Scientist: The target is a putative DNA-binding protein of the MmcQ/YjbR family.

Target sequence: MNIEDIREYCLSKKGTTEELPFGPDTLVFKVGGKVYLLVGLNQIDELSFNVKCDPDAALELRADFPGTVTPGYHMNKKHWNTVYCNRELSDQRLQELIDHSYALVFASLPKKVAASI

Starting minibinder: QPETYKGKLVSKDGKLPPKDIEYTKDPDNPNVGTFTYQMDDDTEVSGKFIFKEGEYRALINPPKGATEEDLSKAHNYIEPEKN

Predicted structure:
């Protein structure tokens, strides 16, 4: 799964916006104004993305895939994972992690905001 | 013991609204340090800064290999709080 695949998958989700709020190197996907995925665009690091996760599920994923799922880089490590795209997980499993993050963030939206999506 | 400072994160391109932040200088080199930035109610992101040419240049969510040169090219800066 490459950066274009991540973009296309995120943009297929209802209410998703694609933004570069930090400058040209970090792509941010939001729903209802809240972040659910960050991905680096430069080639300094191996491709990974940051996604929100249920804290218990996050610990389990890190234990099951310690080379692929790590505590969120520059993010709250209880609620965010860094996920490497080209290691142990299939594209379907990566998409499920993106879905989980979108669902958590969508569920956290104020009712008025959620209704407008 | 790290000392915290107050300031405002400002984007040079206007893509981020200015926000109040706290930043921490490295005790061994006060020209560099870290800060946190609240993107939304549930999302806090950390960053790094470098003081260069009279400016606190700030890079939010820097890549793992980011150098001082990368920090020097940052698109955001910290305006220290006036006392």
């Amino acid at each position: 799964m490459n950066i274009e695949d991540i973009r296309e998958y995120c943009l297929s989700k209802k209410g998703t916006t694609e933004e570069l709020p930090f400058g040209p190197d970090t792509l941010v996907f939001k729903v209802g104004g809240k972040v659910y995925l960050l991905v680096g665009l430069n080639q300094i690091d191996e491709l990974s993305f940051n996604v929100k996760c249920d804290p218990d599920a996050a610990l389990e994923l890190r234990a099951d895939f310690p080379g692929t799922v790590t505590p969120g880089y520059h993010m709250n490590k209880k609620h965010w994972n860094t996920v490497y795209c080209n290691r142990e997980l299939s594209d379907q499993r990566l998409q499920e992690l993106i879905d989980h993050s979108y669902a958590l963030v969508f569920a956290s939206l104020p009712k008025k905001v959620a209704a407008s999506i | 013991q790290p000392e915290t400072y107050k300031g405002k994160l400002v984007s040079k391109d206007g893509k981020l609204p200015p926000k109040d932040i706290e930043y921490t200088k490295d005790p061994d080199n006060p020209n560099v340090g870290t800060f946190t930035y609240q993107m939304d109610d549930d999302t806090e992101v950390s960053g790094k800064f470098i003081f260069k040419e009279g400016e606190y240049r700030a890079l939010i969510n820097p890549p793992k290999g980011a150098t001082e040169e990368d920090l020097s090219k940052a698109h955001n800066y910290i305006e220290p709080e006036k006392n």

Colleague: All structures and changes in binding here are computed predictions rather than measurements.

Scientist: The first step is Glu44Asp, at a binder residue that only grazes target His74, Met75 and Asn76. What happens?

Colleague: Predicted affinity is essentially unchanged. The shorter acid grazes the same residues, so its length probably matters little. The starting design stays as the reference, the best so far.

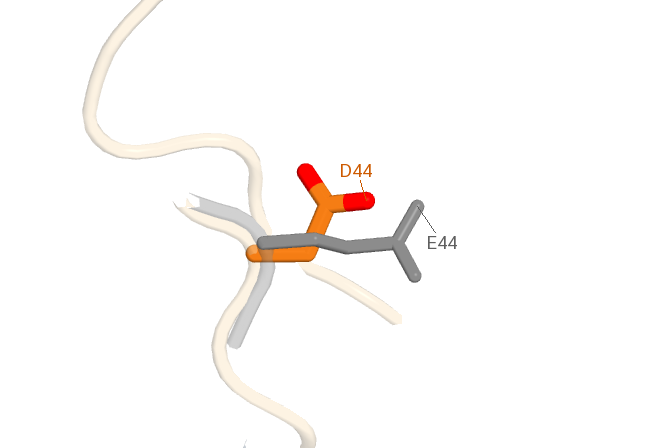
Glu44Asp, with the old side chain gray and the new one orange; target residues, blue in close-ups, are too distant to appear here. In every panel, a dashed line is a polar contact in that particular model; some don't hold up in repeat predictions, and the text doesn't count them.

Scientist: What about Lys19Leu? That strand lysine has no steady contact with the target.

Colleague: It is predicted to stabilize the complex and becomes the reference. Leu19 rests against target Phe22, plausibly helping to bury its nonpolar ring, though contacts also shift elsewhere.

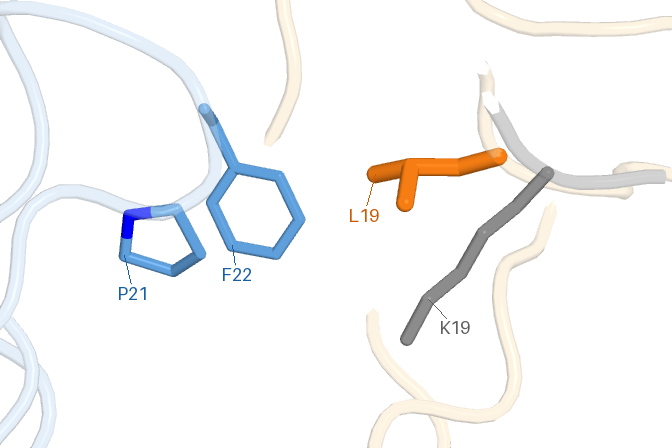
Lys19Leu near target Pro21 and Phe22, with the old binder overlaid on the new pose.

Scientist: Next is Leu19Lys + Ser46Glu. Leu19 touches target Phe22, and Ser46 hydrogen-bonds to target His74, including backbone to backbone.

Colleague: Predicted affinity falls sharply, so the reference stands. Lys19 loses Phe22. Glu46 still bonds to His74, but binder Asn61 and Pro62 lose hydrogen bonds to target Tyr73. Undoing the leucine probably contributes, and the glutamate's share is uncertain.

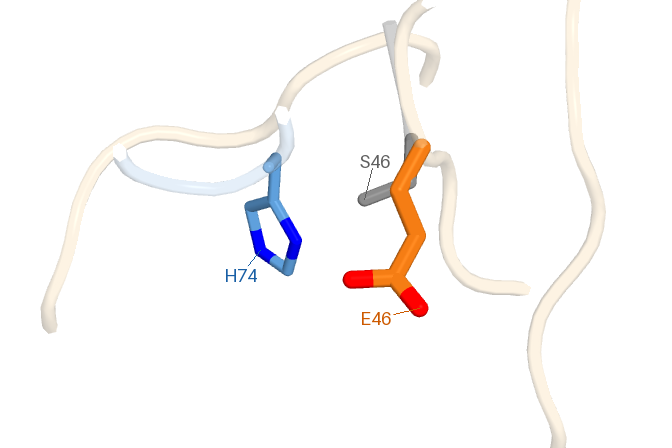
Ser46Glu beside target His74.

Scientist: And Met39His + Leu59Phe + Asn76Asp? Met39 lies against target Phe22, Val28 and Val35, Leu59 skims target Asp25 and Asn42, and Asn76 hydrogen-bonds to the Phe22 backbone.

Colleague: The predicted effect is negative, and the set is dropped. His39 keeps only Val35, Phe59 remains peripheral, and Asp76 loses the bond. Histidine may be too polar for that patch, and aspartate lacks asparagine's hydrogen-bond donor, but neither is tested alone.

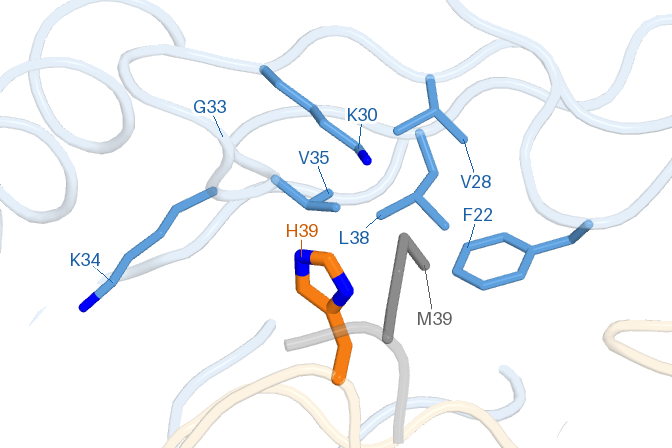
Met39His with nearby target residues, including Phe22, Val28 and Val35.

Scientist: How does Ile60Met + Asn61Phe fare? Ile60 contacts target Phe22, while Asn61 touches target Leu38 and bonds to the backbone of target Tyr73.

Colleague: Predicted affinity rises, and both substitutions carry forward. Met60 keeps Phe22, and Phe61 gives up the hydrogen bond to nestle among target Thr26, Leu38, His74 and Met75. The ring may fill a largely nonpolar hollow, although the gain belongs to the pair.

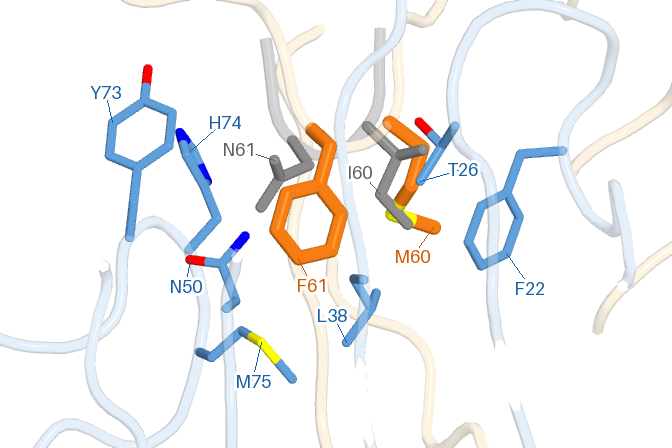
Ile60Met + Asn61Phe amid target residues including Phe22, Thr26, Leu38, His74 and Met75.

Scientist: Then Lys25Leu, at a strand position with no lasting target contact?

Colleague: It is predicted to be tolerated, without a gain, so the reference holds. The leucine finds no partner either, which probably explains the indifference.

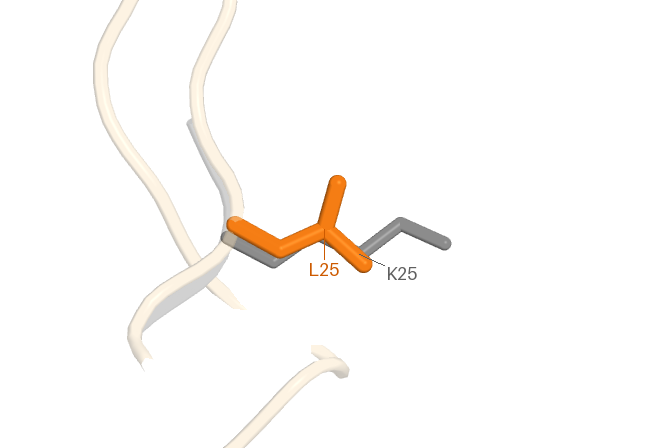
Lys25Leu, with no target residue near enough to draw.

Scientist: Take Asp40Lys + Asp42Glu + Ser46Pro. Asp40 touches target Lys34 and bonds to the backbone of target Val35. Asp42 forms a salt bridge with Lys34, and Ser46 bonds to target His74.

Colleague: This is predicted to destabilize the complex severely and is discarded. The binder cannot be placed reliably, so its new contacts are unknown. In principle, Lys40 could repel Lys34, and proline lacks the backbone NH that pairing with His74 may need.

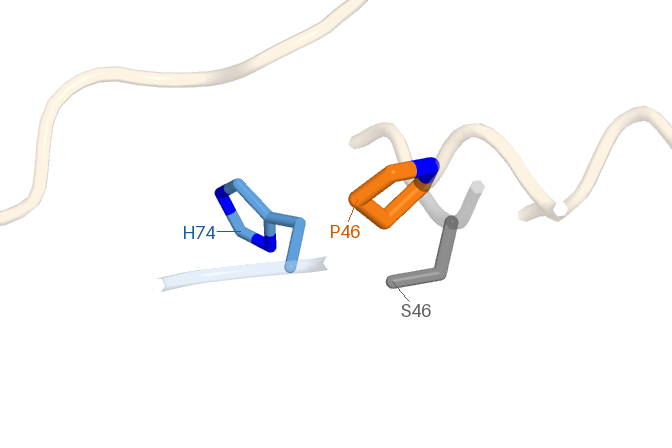
Ser46Pro shown with target His74.

Scientist: What of Leu16Tyr + Asp40Ala + Phe61Trp? Leu16 touches target Phe22, Asp40 holds target Lys34 and Val35, and Phe61 occupies the site around target Leu38.

Colleague: Predicted affinity decreases, and none is kept. Tyr16 shifts to target Gly23 and Pro24, and Ala40 has no steady partner. Trp61 adds target Val39, Asn50 and Tyr73 but loses Met75. Binder Asp42 also loses its salt bridge. The larger ring's wider reach apparently cannot offset the combined disruption.

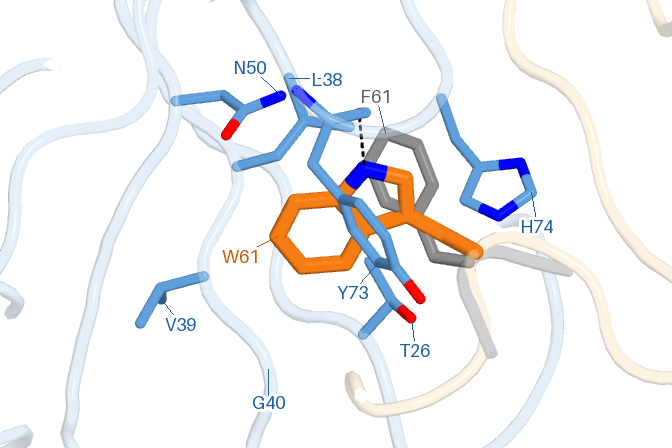
Phe61Trp among target residues including Thr26, Leu38, Asn50 and Tyr73.

Scientist: Now Thr43Val + Val45Ile + Asn76Asp. Thr43 meets target Val35 and Trp80, Val45 meets target Met75, and Asn76 bonds to the backbone of target Phe22.

Colleague: The predicted effect is strongly negative, leaving the reference in place. Val43 retains only Trp80, Ile45 moves to Phe22, and Asp76 again loses its bond. Binder Asp42 switches from target Lys34 to Lys52. Asn76Asp recurring in a setback makes it suspect, without isolating it.

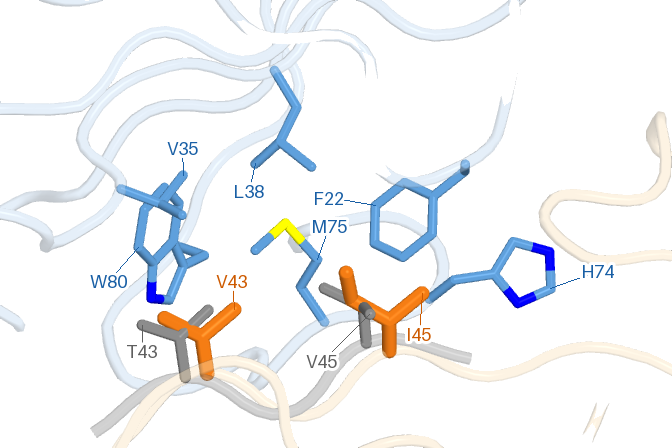
Thr43Val + Val45Ile near target residues including Phe22, Val35, Met75 and Trp80.

Scientist: And Asp42Glu + Ser46His, replacing the salt bridge partner of target Lys34 and the hydrogen-bond partner of target His74?

Colleague: The pair is predicted to be damaging and is set aside. Glu42 pairs with target Lys52, while binder Asp41 takes over Lys34. His46 keeps the backbone pairing with His74 but loses serine's other bonds. Shorter side chains may fit one or both sites better.

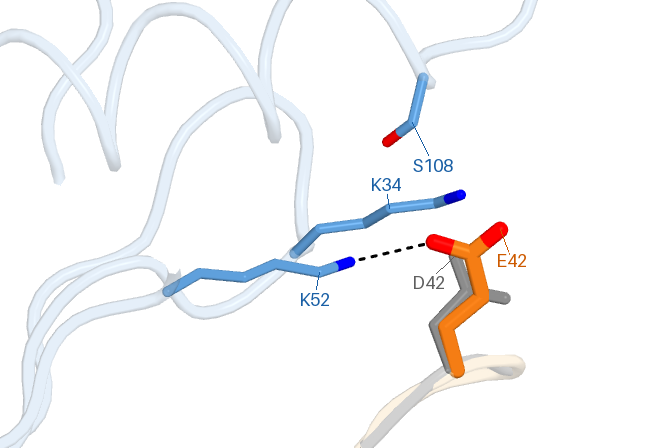
Asp42Glu with target Lys34, Lys52 and Ser108.

Scientist: What does Leu9Ile do? That leucine only brushes target Phe22.

Colleague: Predicted affinity falls steeply, so Leu9 stays. Ile9 has no steady target contact, and binder Met39 trades target Lys30 for Leu38. These small shifts don't explain so large a loss.

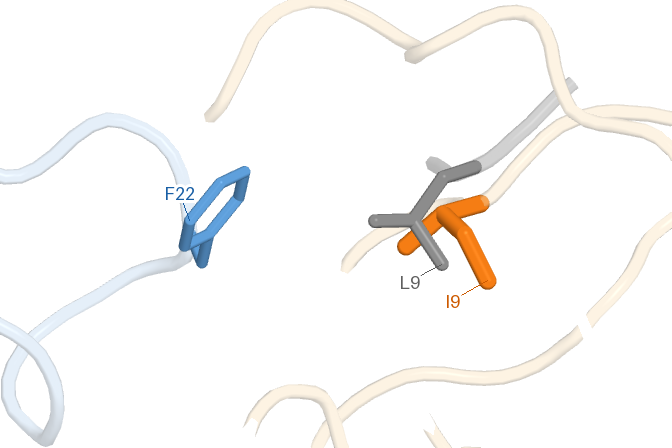
Leu9Ile near target Phe22.

Scientist: How about Pro63Tyr? The proline sits in a binder loop, against target Asn42.

Colleague: It is predicted to destabilize the complex and is not retained. Tyr63 touches both Asn42 and target Gln43, so lost contact is no explanation. Perhaps the loop benefits from proline's rigidity.

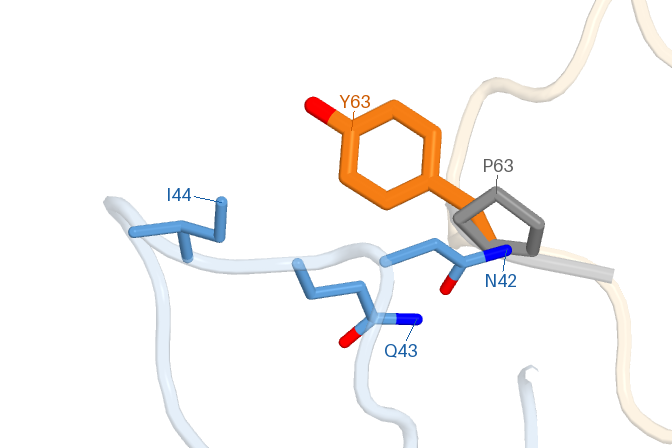
Pro63Tyr beside target Asn42, Gln43 and Ile44.

Scientist: The next step is Leu16Val + Leu19His + Lys48Thr. Both leucines lie against target Phe22, and Lys48 against target His74.

Colleague: The predicted effect is about neutral, and the reference is unchanged. Val16 and Thr48 make only glancing contacts, while His19 keeps Phe22 and bonds to the backbone of target Pro21. Gains and losses may cancel.

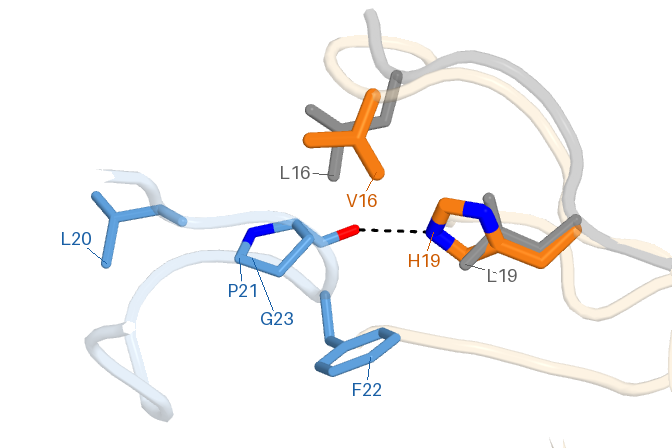
Leu16Val + Leu19His along target Leu20, Pro21, Phe22 and Gly23.

Scientist: What about Tyr37His + His75Tyr? Tyr37 contacts target Phe22, and His75 contacts target Pro24.

Colleague: The pair is predicted to be advantageous and becomes the reference. His37 scarcely reaches Phe22, but Tyr75 spreads across target Phe22, Gly23 and Pro24, and binder Val45 moves onto Phe22. Broader coverage of that loop may help, though neither substitution can be credited alone.

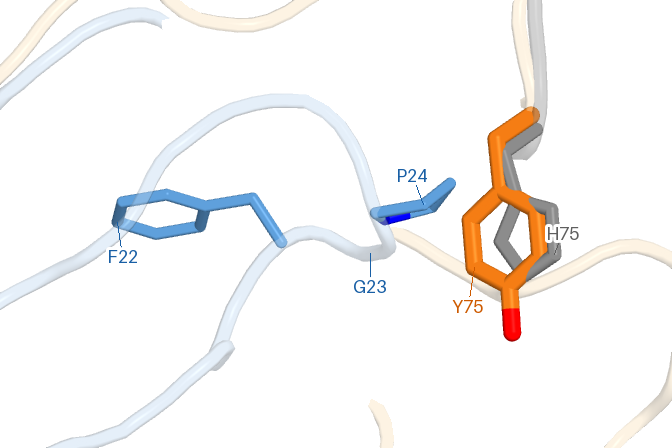
His75Tyr against target Phe22, Gly23 and Pro24.

Scientist: Then Asp41Glu + Arg57Asn + Tyr75Arg? Asp41 and Arg57 have no steady target partners, and Tyr75 covers that same loop.

Colleague: Predicted affinity increases, and all three join the reference. Glu41 forms a salt bridge with target Lys34, Arg75 keeps target Pro24 and pairs with target Asp25, and Asn57 stays unengaged. Better charge matching is a plausible reason for the joint gain.

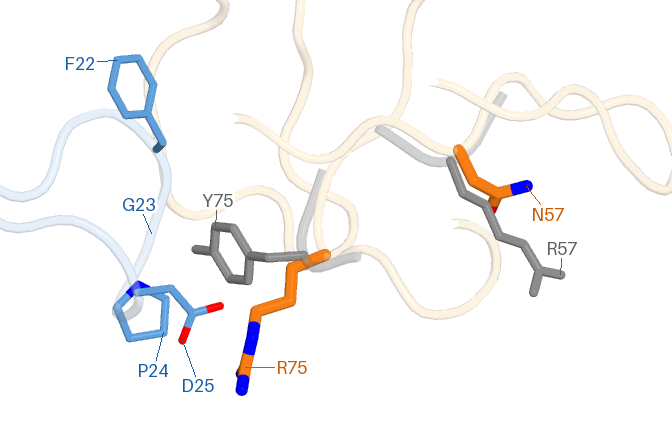
Tyr75Arg + Arg57Asn with target Phe22, Gly23, Pro24 and Asp25.

Scientist: And Leu59Met? That leucine now has no consistent target contact.

Colleague: Predicted affinity holds about level, so the reference remains. Methionine doesn't engage the target either, presumably leaving little to change.

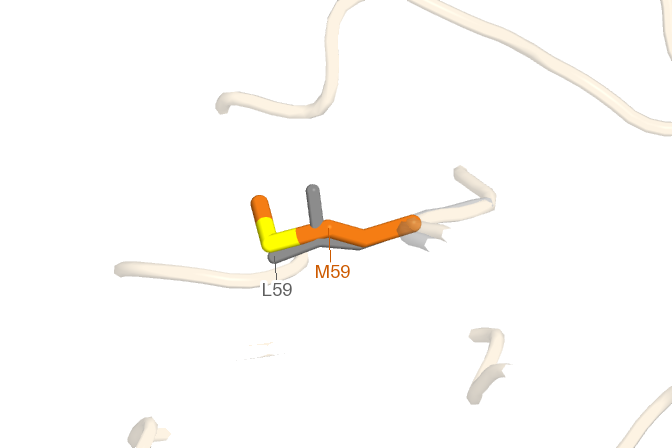
Leu59Met, with no target residue within drawing range.

Scientist: Which design is best overall?

Colleague: The one carrying Lys19Leu + Tyr37His + Asp41Glu + Arg57Asn + Ile60Met + Asn61Phe + His75Arg. Its predicted binding is far better than the start's, and its interface is modelled with confidence.

Final sequence: QPETYKGKLVSKDGKLPPLDIEYTKDPDNPNVGTFTHQMDEDTEVSGKFIFKEGEYNALMFPPKGATEEDLSKARNYIEPEKN

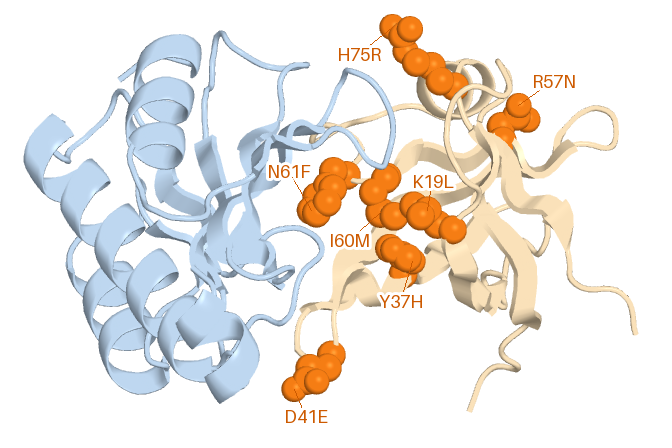
The whole final complex, with the target pale blue, the binder pale orange and side chains that differ from the start as orange spheres.

Scientist: So what does this target want from a binder?

Colleague: The predictions favor nonpolar side chains around target Phe22, supplied by binder Leu16, Leu19, Met39, Met60 and Phe61. Leu19 has the clearest support, as a gain made alone, although histidine is tolerated there in combination. Phe61 also extends an aromatic ring toward target Leu38 and Met75, while binder Thr43 and Val45 cover target Val35 and Met75.

Around that core, they favor matched polar groups: an acidic stretch at binder positions 40 to 42 facing target Lys34, and Arg75 facing target Asp25. A small serine at binder position 46 bonds to target His74, and the amide of binder Asn76 to the backbone of target Phe22. The binder loop from Pro62 to Lys64 adds contacts with target Gln43, Tyr73 and Tyr84.

They disfavor Leu9Ile and Pro63Tyr, each costly alone. With less certainty, because the substitutions come in groups, they also disfavor replacing binder Ser46 or Asp40, lengthening Asp42, or introducing His39 or Asp76. A hydrophobic residue out of the target's reach brings no predicted gain, and a larger side chain is no assurance of one, even when it touches more of the target.